# Fitting a minibinder to a bacterial proteinase inhibitor

A lone phenylalanine is the only aromatic residue in our target site, a patch of strands and loops on a proteinase inhibitor from Pectobacteriaceae. Facing it is a helical minibinder of 94 residues. The structures and outcomes here are a model's predictions, plausible but never measured.

The target: MKQLIIATLLSALSGGCMASSLRLPSAAELSGQWVLSGAEQHCDIRLNTDVLDGTTWKLAGDTACLQKLLPEAPVGWRPTPDGLTLTQADGSAVAFFSRNRDRYEHKLVDGSVRTLKKKA

The starting binder: SILEELEKRAERFKEILEKMVKEGVFDREILLATIEVLIEYAEEKLKVSPDKELVKRRIKQLEEFKQRLLEDPNEDLENIARALIVIFEAIKSA

The two are predicted to dock like this:
Amino acid sequence: MKQLIIATLLSALSGGCMASSLRLPSAAELSGQWVLSGAEQHCDIRLNTDVLDGTTWKLAGDTACLQKLLPEAPVGWRPTPDGLTLTQADGSAVAFFSRNRDRYEHKLVDGSVRTLKKKA
Amino acid sequence: SILEELEKRAERFKEILEKMVKEGVFDREILLATIEVLIEYAEEKLKVSPDKELVKRRIKQLEEFKQRLLEDPNEDLENIARALIVIFEAIKSA
């Protein structure tokens, strides 16, 4: 089947993992204390499991700190199969962070990178 | 517009998915139909989105879920339903 062949080739090209298990993590898996970093600054945030709206959960953090690192200070978040999105109150995206192992990365328009990482 | 019509259609499927999640009862054929609607919507969104690479990434994710539903009778249908809701919101916001 062409699709099976493509999936096999992509796994081999990915060099590792693969496989393929595109899965939506639960909010509980990702909840907890995180750090948003970039431009030599760090903002502590908490990803809560309290519902904000629909598929979005509440985010707590210092608005002034978050506004230094992102175009707007998010107040919500949701997992995606390949990362997580920080959101405004109406659920619209502020920034999507793509997962790379234990780091979640967002590239701004100017090319600078913002990183989310869960605290130990 | 065609994009508005597809968005309204996708929104109706999202409501069906939300009901499935709430009730804990999942239907493989409805999930497949939803994926087709989301791909059509994403393809129209691609024409106007400022983040075309993100929309293309979502289309590839939808195609992967479609193939898994077609090929594996033991797929986790609840997780796929929840993922489709989130992917719709991502496409809508793109």

Binder helix 3 rests L54 and R57 on that phenylalanine, F96, pairs R57 and R58 with target D82, and gathers Q61, E64, F65 and R68 around target L22. Helix 4 meets target L24 through N79 and V86. Each candidate is made from the running best and compared with it.

## Helix 4 and its surroundings

Does R82->E/A90->E make this binder stickier to the target? Yes, it is predicted to be far stickier, and becomes the running best. Binder position 82 only grazes target L24 either way. A90 has no steady contact, whereas E90 forms a salt bridge with target R78, packs against T80 and T85, and hydrogen-bonds to T85. Binder I87 and S93 also pick up target P81 and A93, respectively.

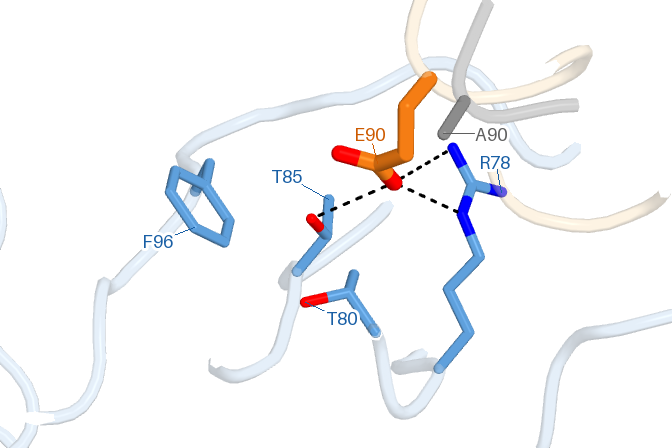
A90->E, with the old side chain gray, the new one orange, and target R78, T80, T85 and F96 blue. Each close-up shows one of several predicted models, with close polar atoms joined by dashes; the text follows the consensus of the predictions, so the two can differ.

How does Q61->Y/V86->Y look for binding? Poor: predicted binding deteriorates sharply. Q61 hydrogen-bonds to target D82, and V86 nestles against target L24, T55 and T80. With two tyrosines the model cannot place the binder confidently, perhaps because the rings are too bulky.

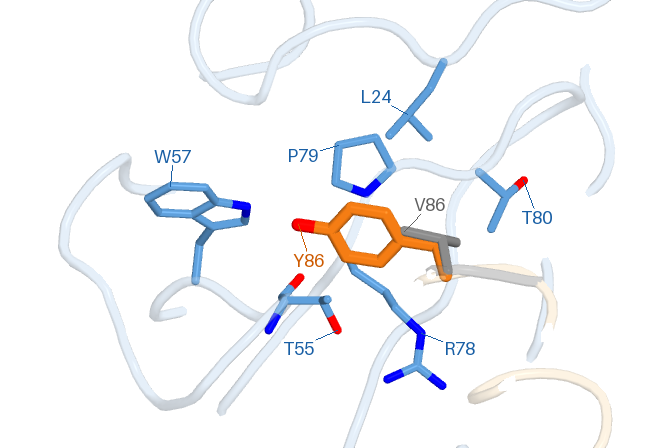
V86->Y laid onto the earlier pose, with target L24, T55 and T80.

Could we call A83->G a favourable change? No, it is predicted to be strongly unfavourable, with no reliable pose. A83 only brushes target L24 and P81, so contacts explain little. Glycine's flexibility may unsettle helix 4.

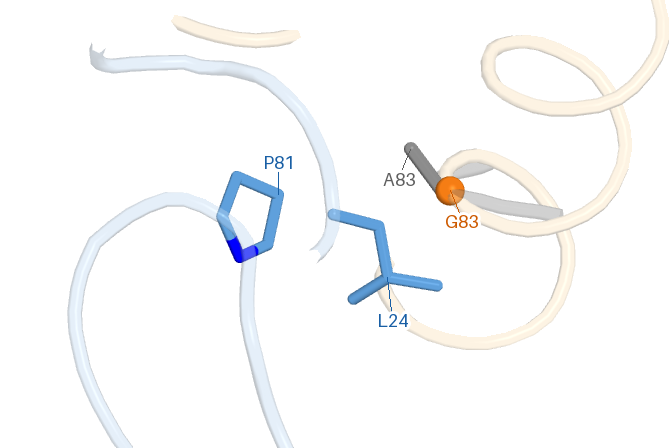
A83->G beside target L24 and P81.

## Behind the interface: helices 1 and 2

Does L17->I/A33->E make the binder stickier? Yes, much stickier in the model, and both mutations are carried forward. Neither position, in helices 1 and 2 respectively, touches the target steadily before or after. The contacts do not explain the gain, and neither mutation can be credited alone.

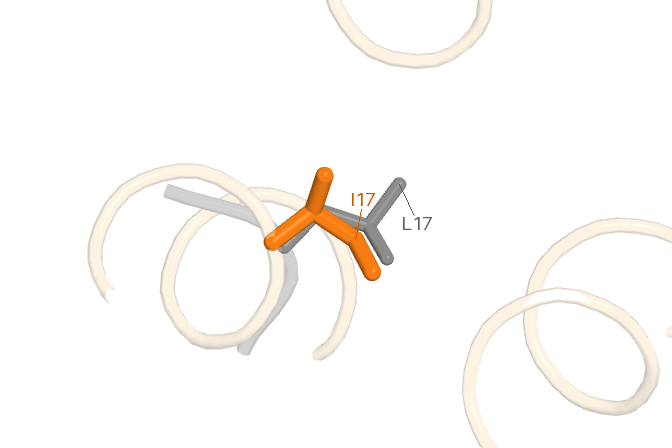
L17->I, with no target residue close enough to draw.

## Across helices 3 and 4

How does F65->V/V86->L look? Poor, with a large drop in computed binding. The smaller V65 still touches target L22, while L86 keeps target L24 and T55 but loses T80. The pose shifts, and binder Q61, E64 and R68 lose their contacts with L22. New contacts from binder S93 apparently cannot compensate.

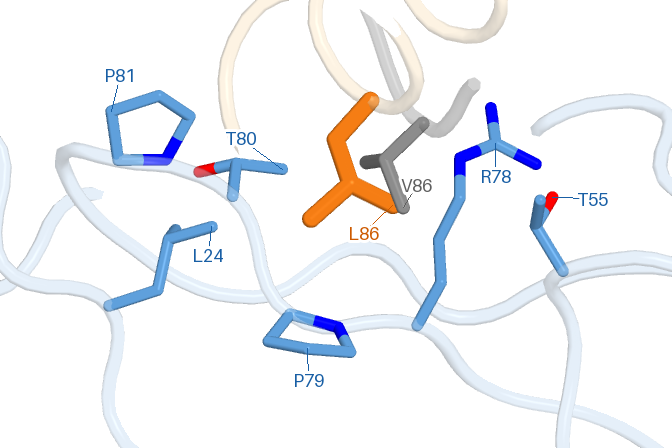
V86->L among target L24, T55 and T80.

Is L54->E/E90->I favourable for binding? No, the prediction is far worse. L54 lies against target F96, a ring that the charged E54 hardly meets. I90 packs against target R78 and T80 but cannot form glutamate's salt bridge or hydrogen bond. Binder R57 also loses its bridge to target D82.

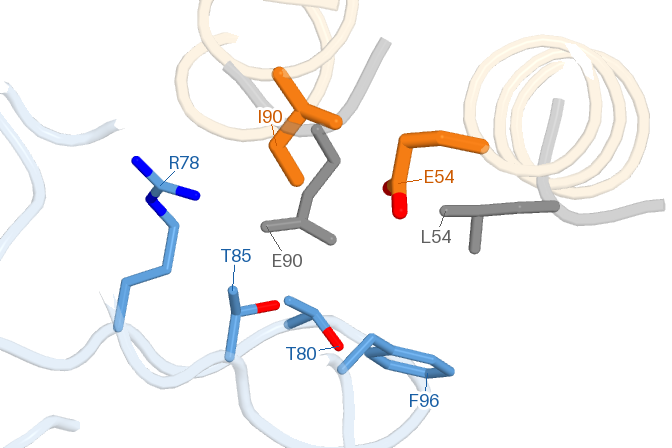
L54->E/E90->I with target R78, T80, T85 and F96.

Does V86->Y/E90->H add stickiness? No, the binder is expected to be much less sticky, and has no trustworthy pose. A large ring replaces the compact valine, and a mostly neutral histidine replaces the acid facing target R78. Either could be responsible.

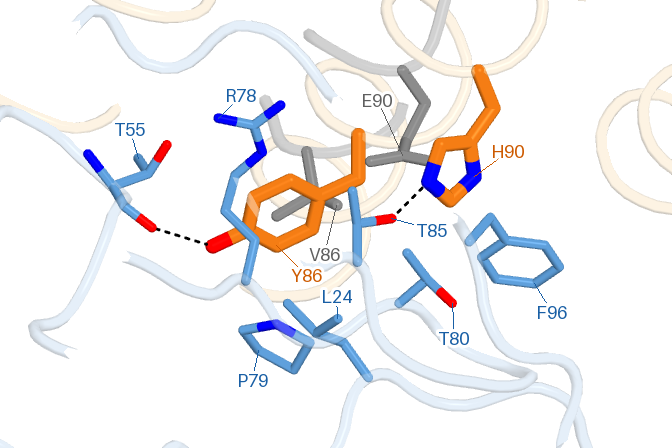
V86->Y/E90->H with target L24, T55, R78, T80 and T85.

How does R57->V/R58->K fare? Badly: modelled binding falls steeply, and the binder's placement becomes uncertain. Both arginines bridge to target D82 and lean on F96. Valine gives up the charge and reach, while lysine stays positive but lacks arginine's flat, hydrogen-bonding tip, which may matter here.

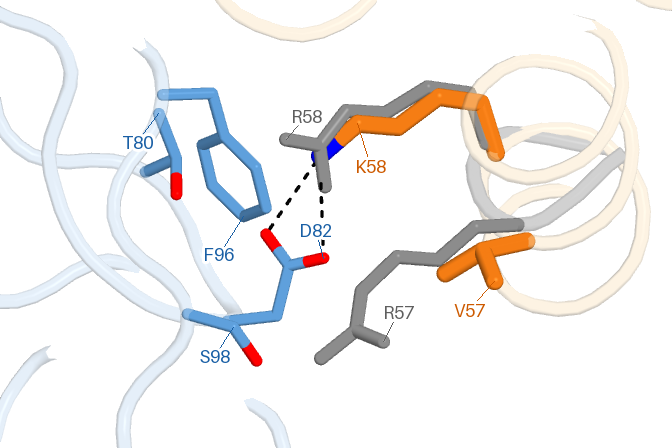
R57->V/R58->K near target D82, F96 and S98.

Would E23->N/E90->N be a favourable change? No, it is computed to be very unfavourable. Position 23 has no steady target contact either way. N90 hydrogen-bonds to target R78 but loses the salt bridge and both threonine contacts, and binder S93 releases target A93. That makes position 90 the likelier cause.

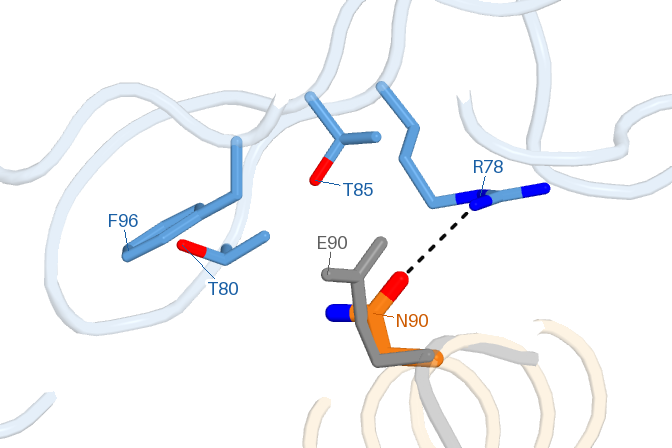
E90->N facing target R78, T80 and T85.

Does E90->I alone make the binder stickier? No, it is predicted to be far less sticky, with no dependable pose. This isolates position 90 and suggests that a greasy side chain cannot replace glutamate's bonds to target R78 and T85.

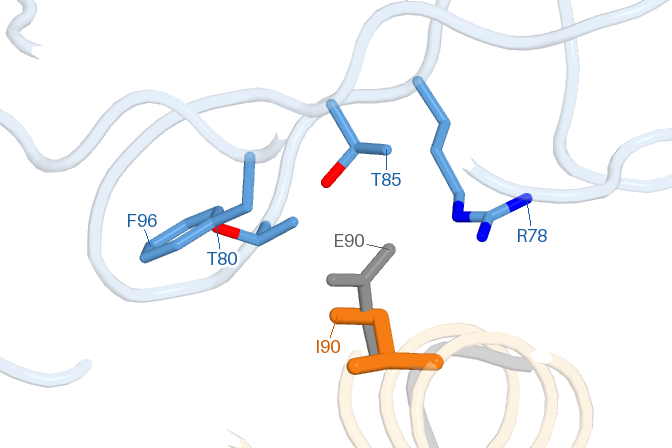
E90->I laid onto the earlier pose, with target R78, T80 and T85.

## The target loop from L22 to L24

How does E64->F/F65->V look for binding? Poor: predicted binding deteriorates. Both positions still pack against target L22, but the pose shifts. Moving the aromatic ring one place along helix 3 may spoil the fit around that leucine.

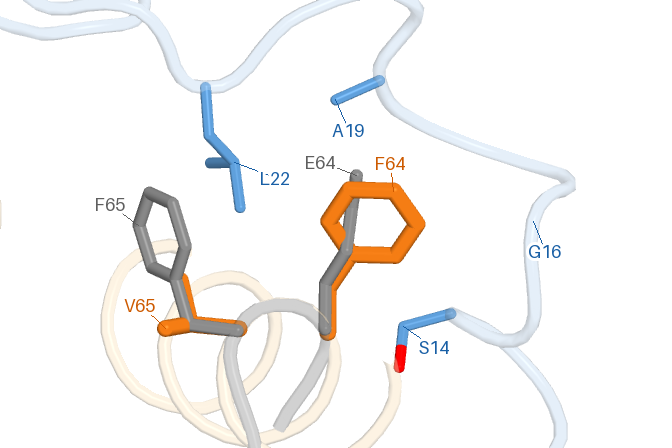
E64->F/F65->V near target A19 and L22, with the old binder laid onto the new pose.

Can N79->F/E89->Q count as favourable? No, the model finds it much worse. N79 packs against target R23 and L24 and hydrogen-bonds to the L24 backbone. F79 touches target L22 and R23, but its ring cannot supply that bond. Q89 packs more closely on target R78, yet binder E64 and R68 lose L22, and E90 stops packing against target T85.

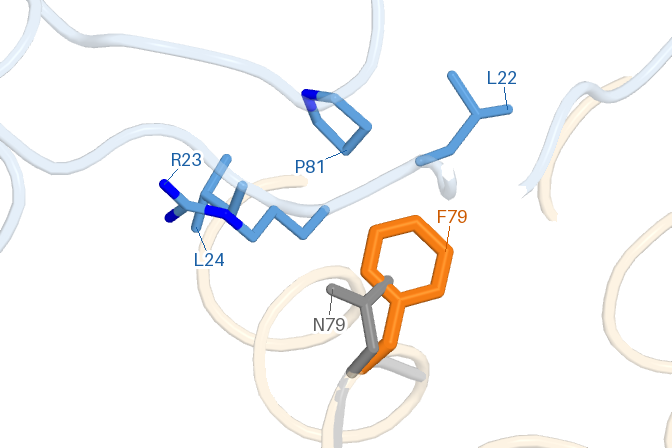
N79->F by target L22, R23 and L24, with the old binder laid onto the new pose.

## Charge pairs and their neighbours

Does E90->D make the binder stickier? No, far less sticky by prediction. Aspartate retains the salt bridge to target R78 and the hydrogen bond to T85. One carbon shorter, it loses the packing against T80 and T85, and binder V86 loses T80 too. Reach seems to matter along with charge.

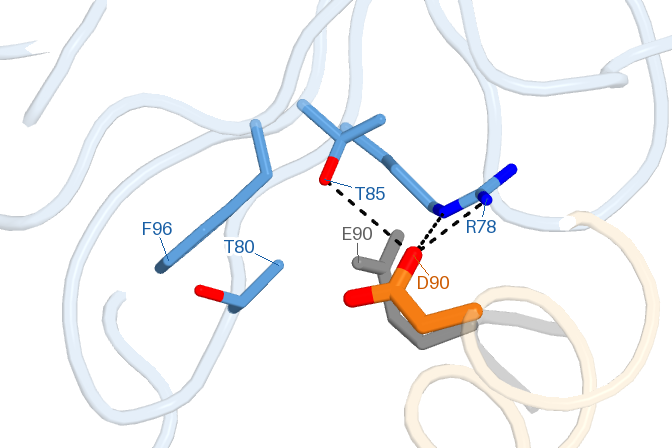
E90->D facing target R78, T80 and T85.

What is the outlook for R57->Q/I85->V? Poor, as computed binding weakens. V85 preserves the contact with target T55. Q57 offers target D82 a neutral hydrogen bond in place of a salt bridge, and neither it nor R58 now packs against target F96. Those losses plausibly explain the decline.

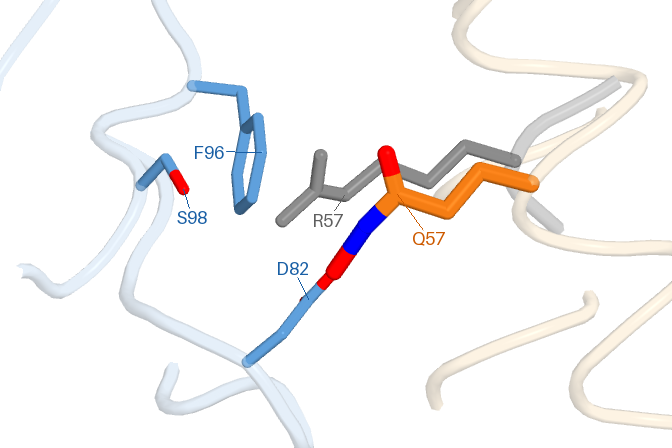
R57->Q near target D82, F96 and S98.

Is A83->Q a favourable mutation? No, it is expected to be highly unfavourable. Alanine sits lightly against target L24 and P81, whereas glutamine finds no steady partner and the binder docks differently. Together with the glycine result, this suggests a need for something small that also supports a helix.

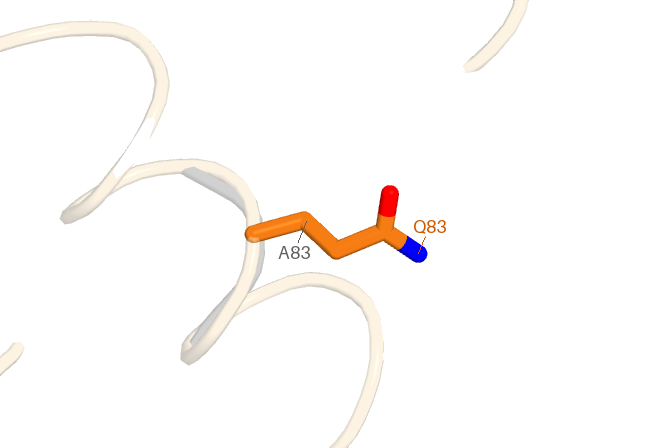
A83->Q, with the old binder laid onto the new pose and no target residue near enough to draw.

Does D76->N improve stickiness? No, modelled stickiness drops sharply. D76, in a binder loop, forms a salt bridge with target R23, while N76 makes no lasting contact. The two side chains are similar in size, so the lost charge is the probable reason.

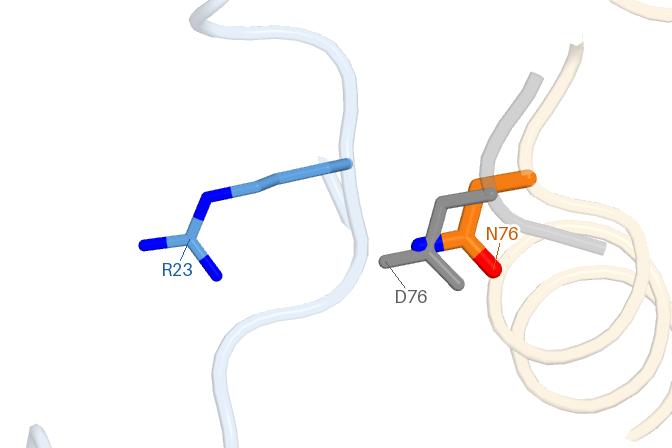
D76->N beside target R23.

How does R57->Y/V86->L look? Poor: predicted binding is far weaker, and no convincing pose emerges. Tyrosine cannot reproduce the salt bridge to target D82, and leucine may fit badly where valine meets target L24, T55 and T80. Their effects cannot be separated here.

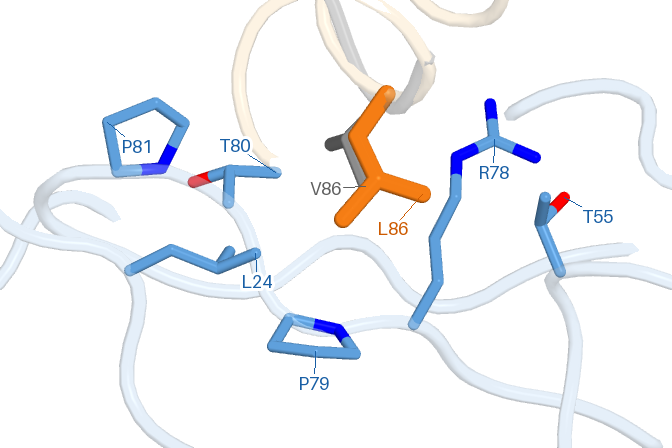
V86->L with target L24, T55 and T80.

Could E82->R be favourable for binding? Yes, it is predicted to help, and becomes the running best. The restored arginine still only skims target L24, though binder F65 gains a contact with target P81. The direct contacts offer little explanation, but the reversal suggests that A90->E drives the first candidate's gain.

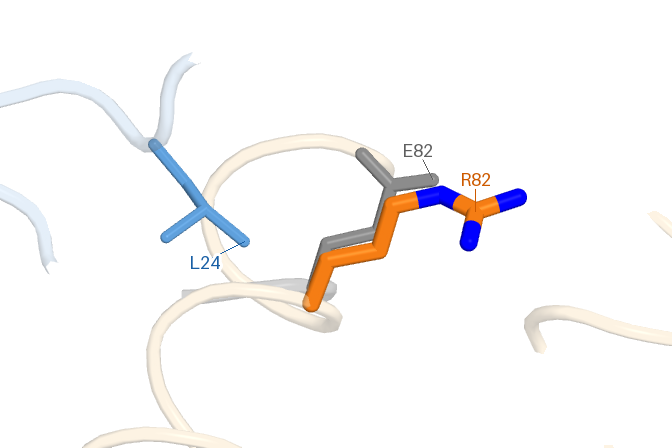
E82->R beside target L24.

Does E64->D/N79->K make this binder stickier? No, much less sticky in the model. E64 packs against target L22, and N79 holds target R23 and L24. Neither replacement keeps a steady contact, and the binder adopts another pose. Aspartate may be too short, and lysine may be repelled by R23.

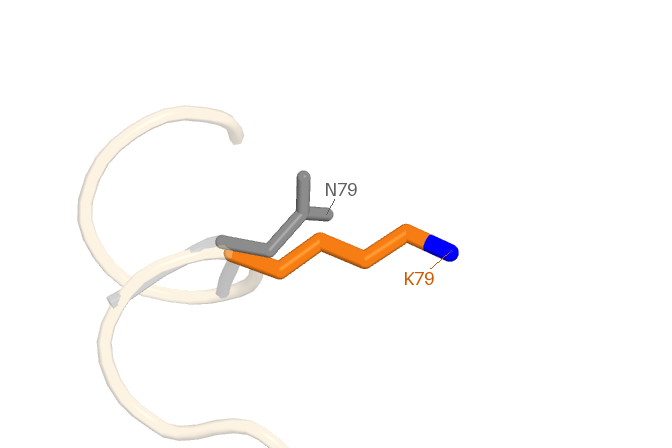
N79->K, with the old binder laid onto the new pose and no target residue within drawing range.

## The whole interface

The best design overall carries L17->I/A33->E/A90->E. It has a confidently modelled interface and is predicted to bind far better than the start.

Its sequence: SILEELEKRAERFKEIIEKMVKEGVFDREILLETIEVLIEYAEEKLKVSPDKELVKRRIKQLEEFKQRLLEDPNEDLENIARALIVIFEEIKSA

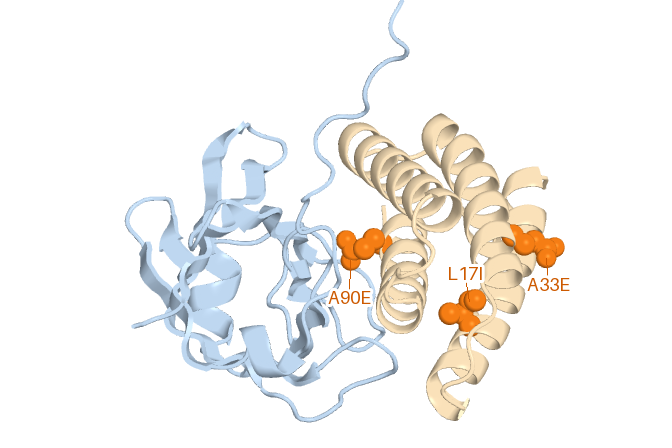
The final complex, with the target pale blue, the binder pale orange, and the side chains from L17->I/A33->E/A90->E as orange spheres.

The predictions favour glutamate at binder position 90, with the charge to pair with target R78 and the length to pack against T80 and T85. They also favour aspartate at 76 opposite target R23, and arginines at 57 and 58 against target D82 and F96, with hydrophobic L54 alongside.

Around target L22 and L24, the preferred binder keeps Q61, E64, F65 and R68, a hydrogen-bonding asparagine at 79, alanine at 83 and a compact valine at 86. Apart from positions 76, 82, 83 and 90, the evidence comes from paired mutations or contacts alone, and the benefit of I17 with E33 remains unexplained.

The model advises against neutralising the salt bridges, shortening E90, enlarging V86, or replacing A83 with glycine or a long side chain. What it favours is matched charge at the right reach, with compact residues where helix 4 lies against the target.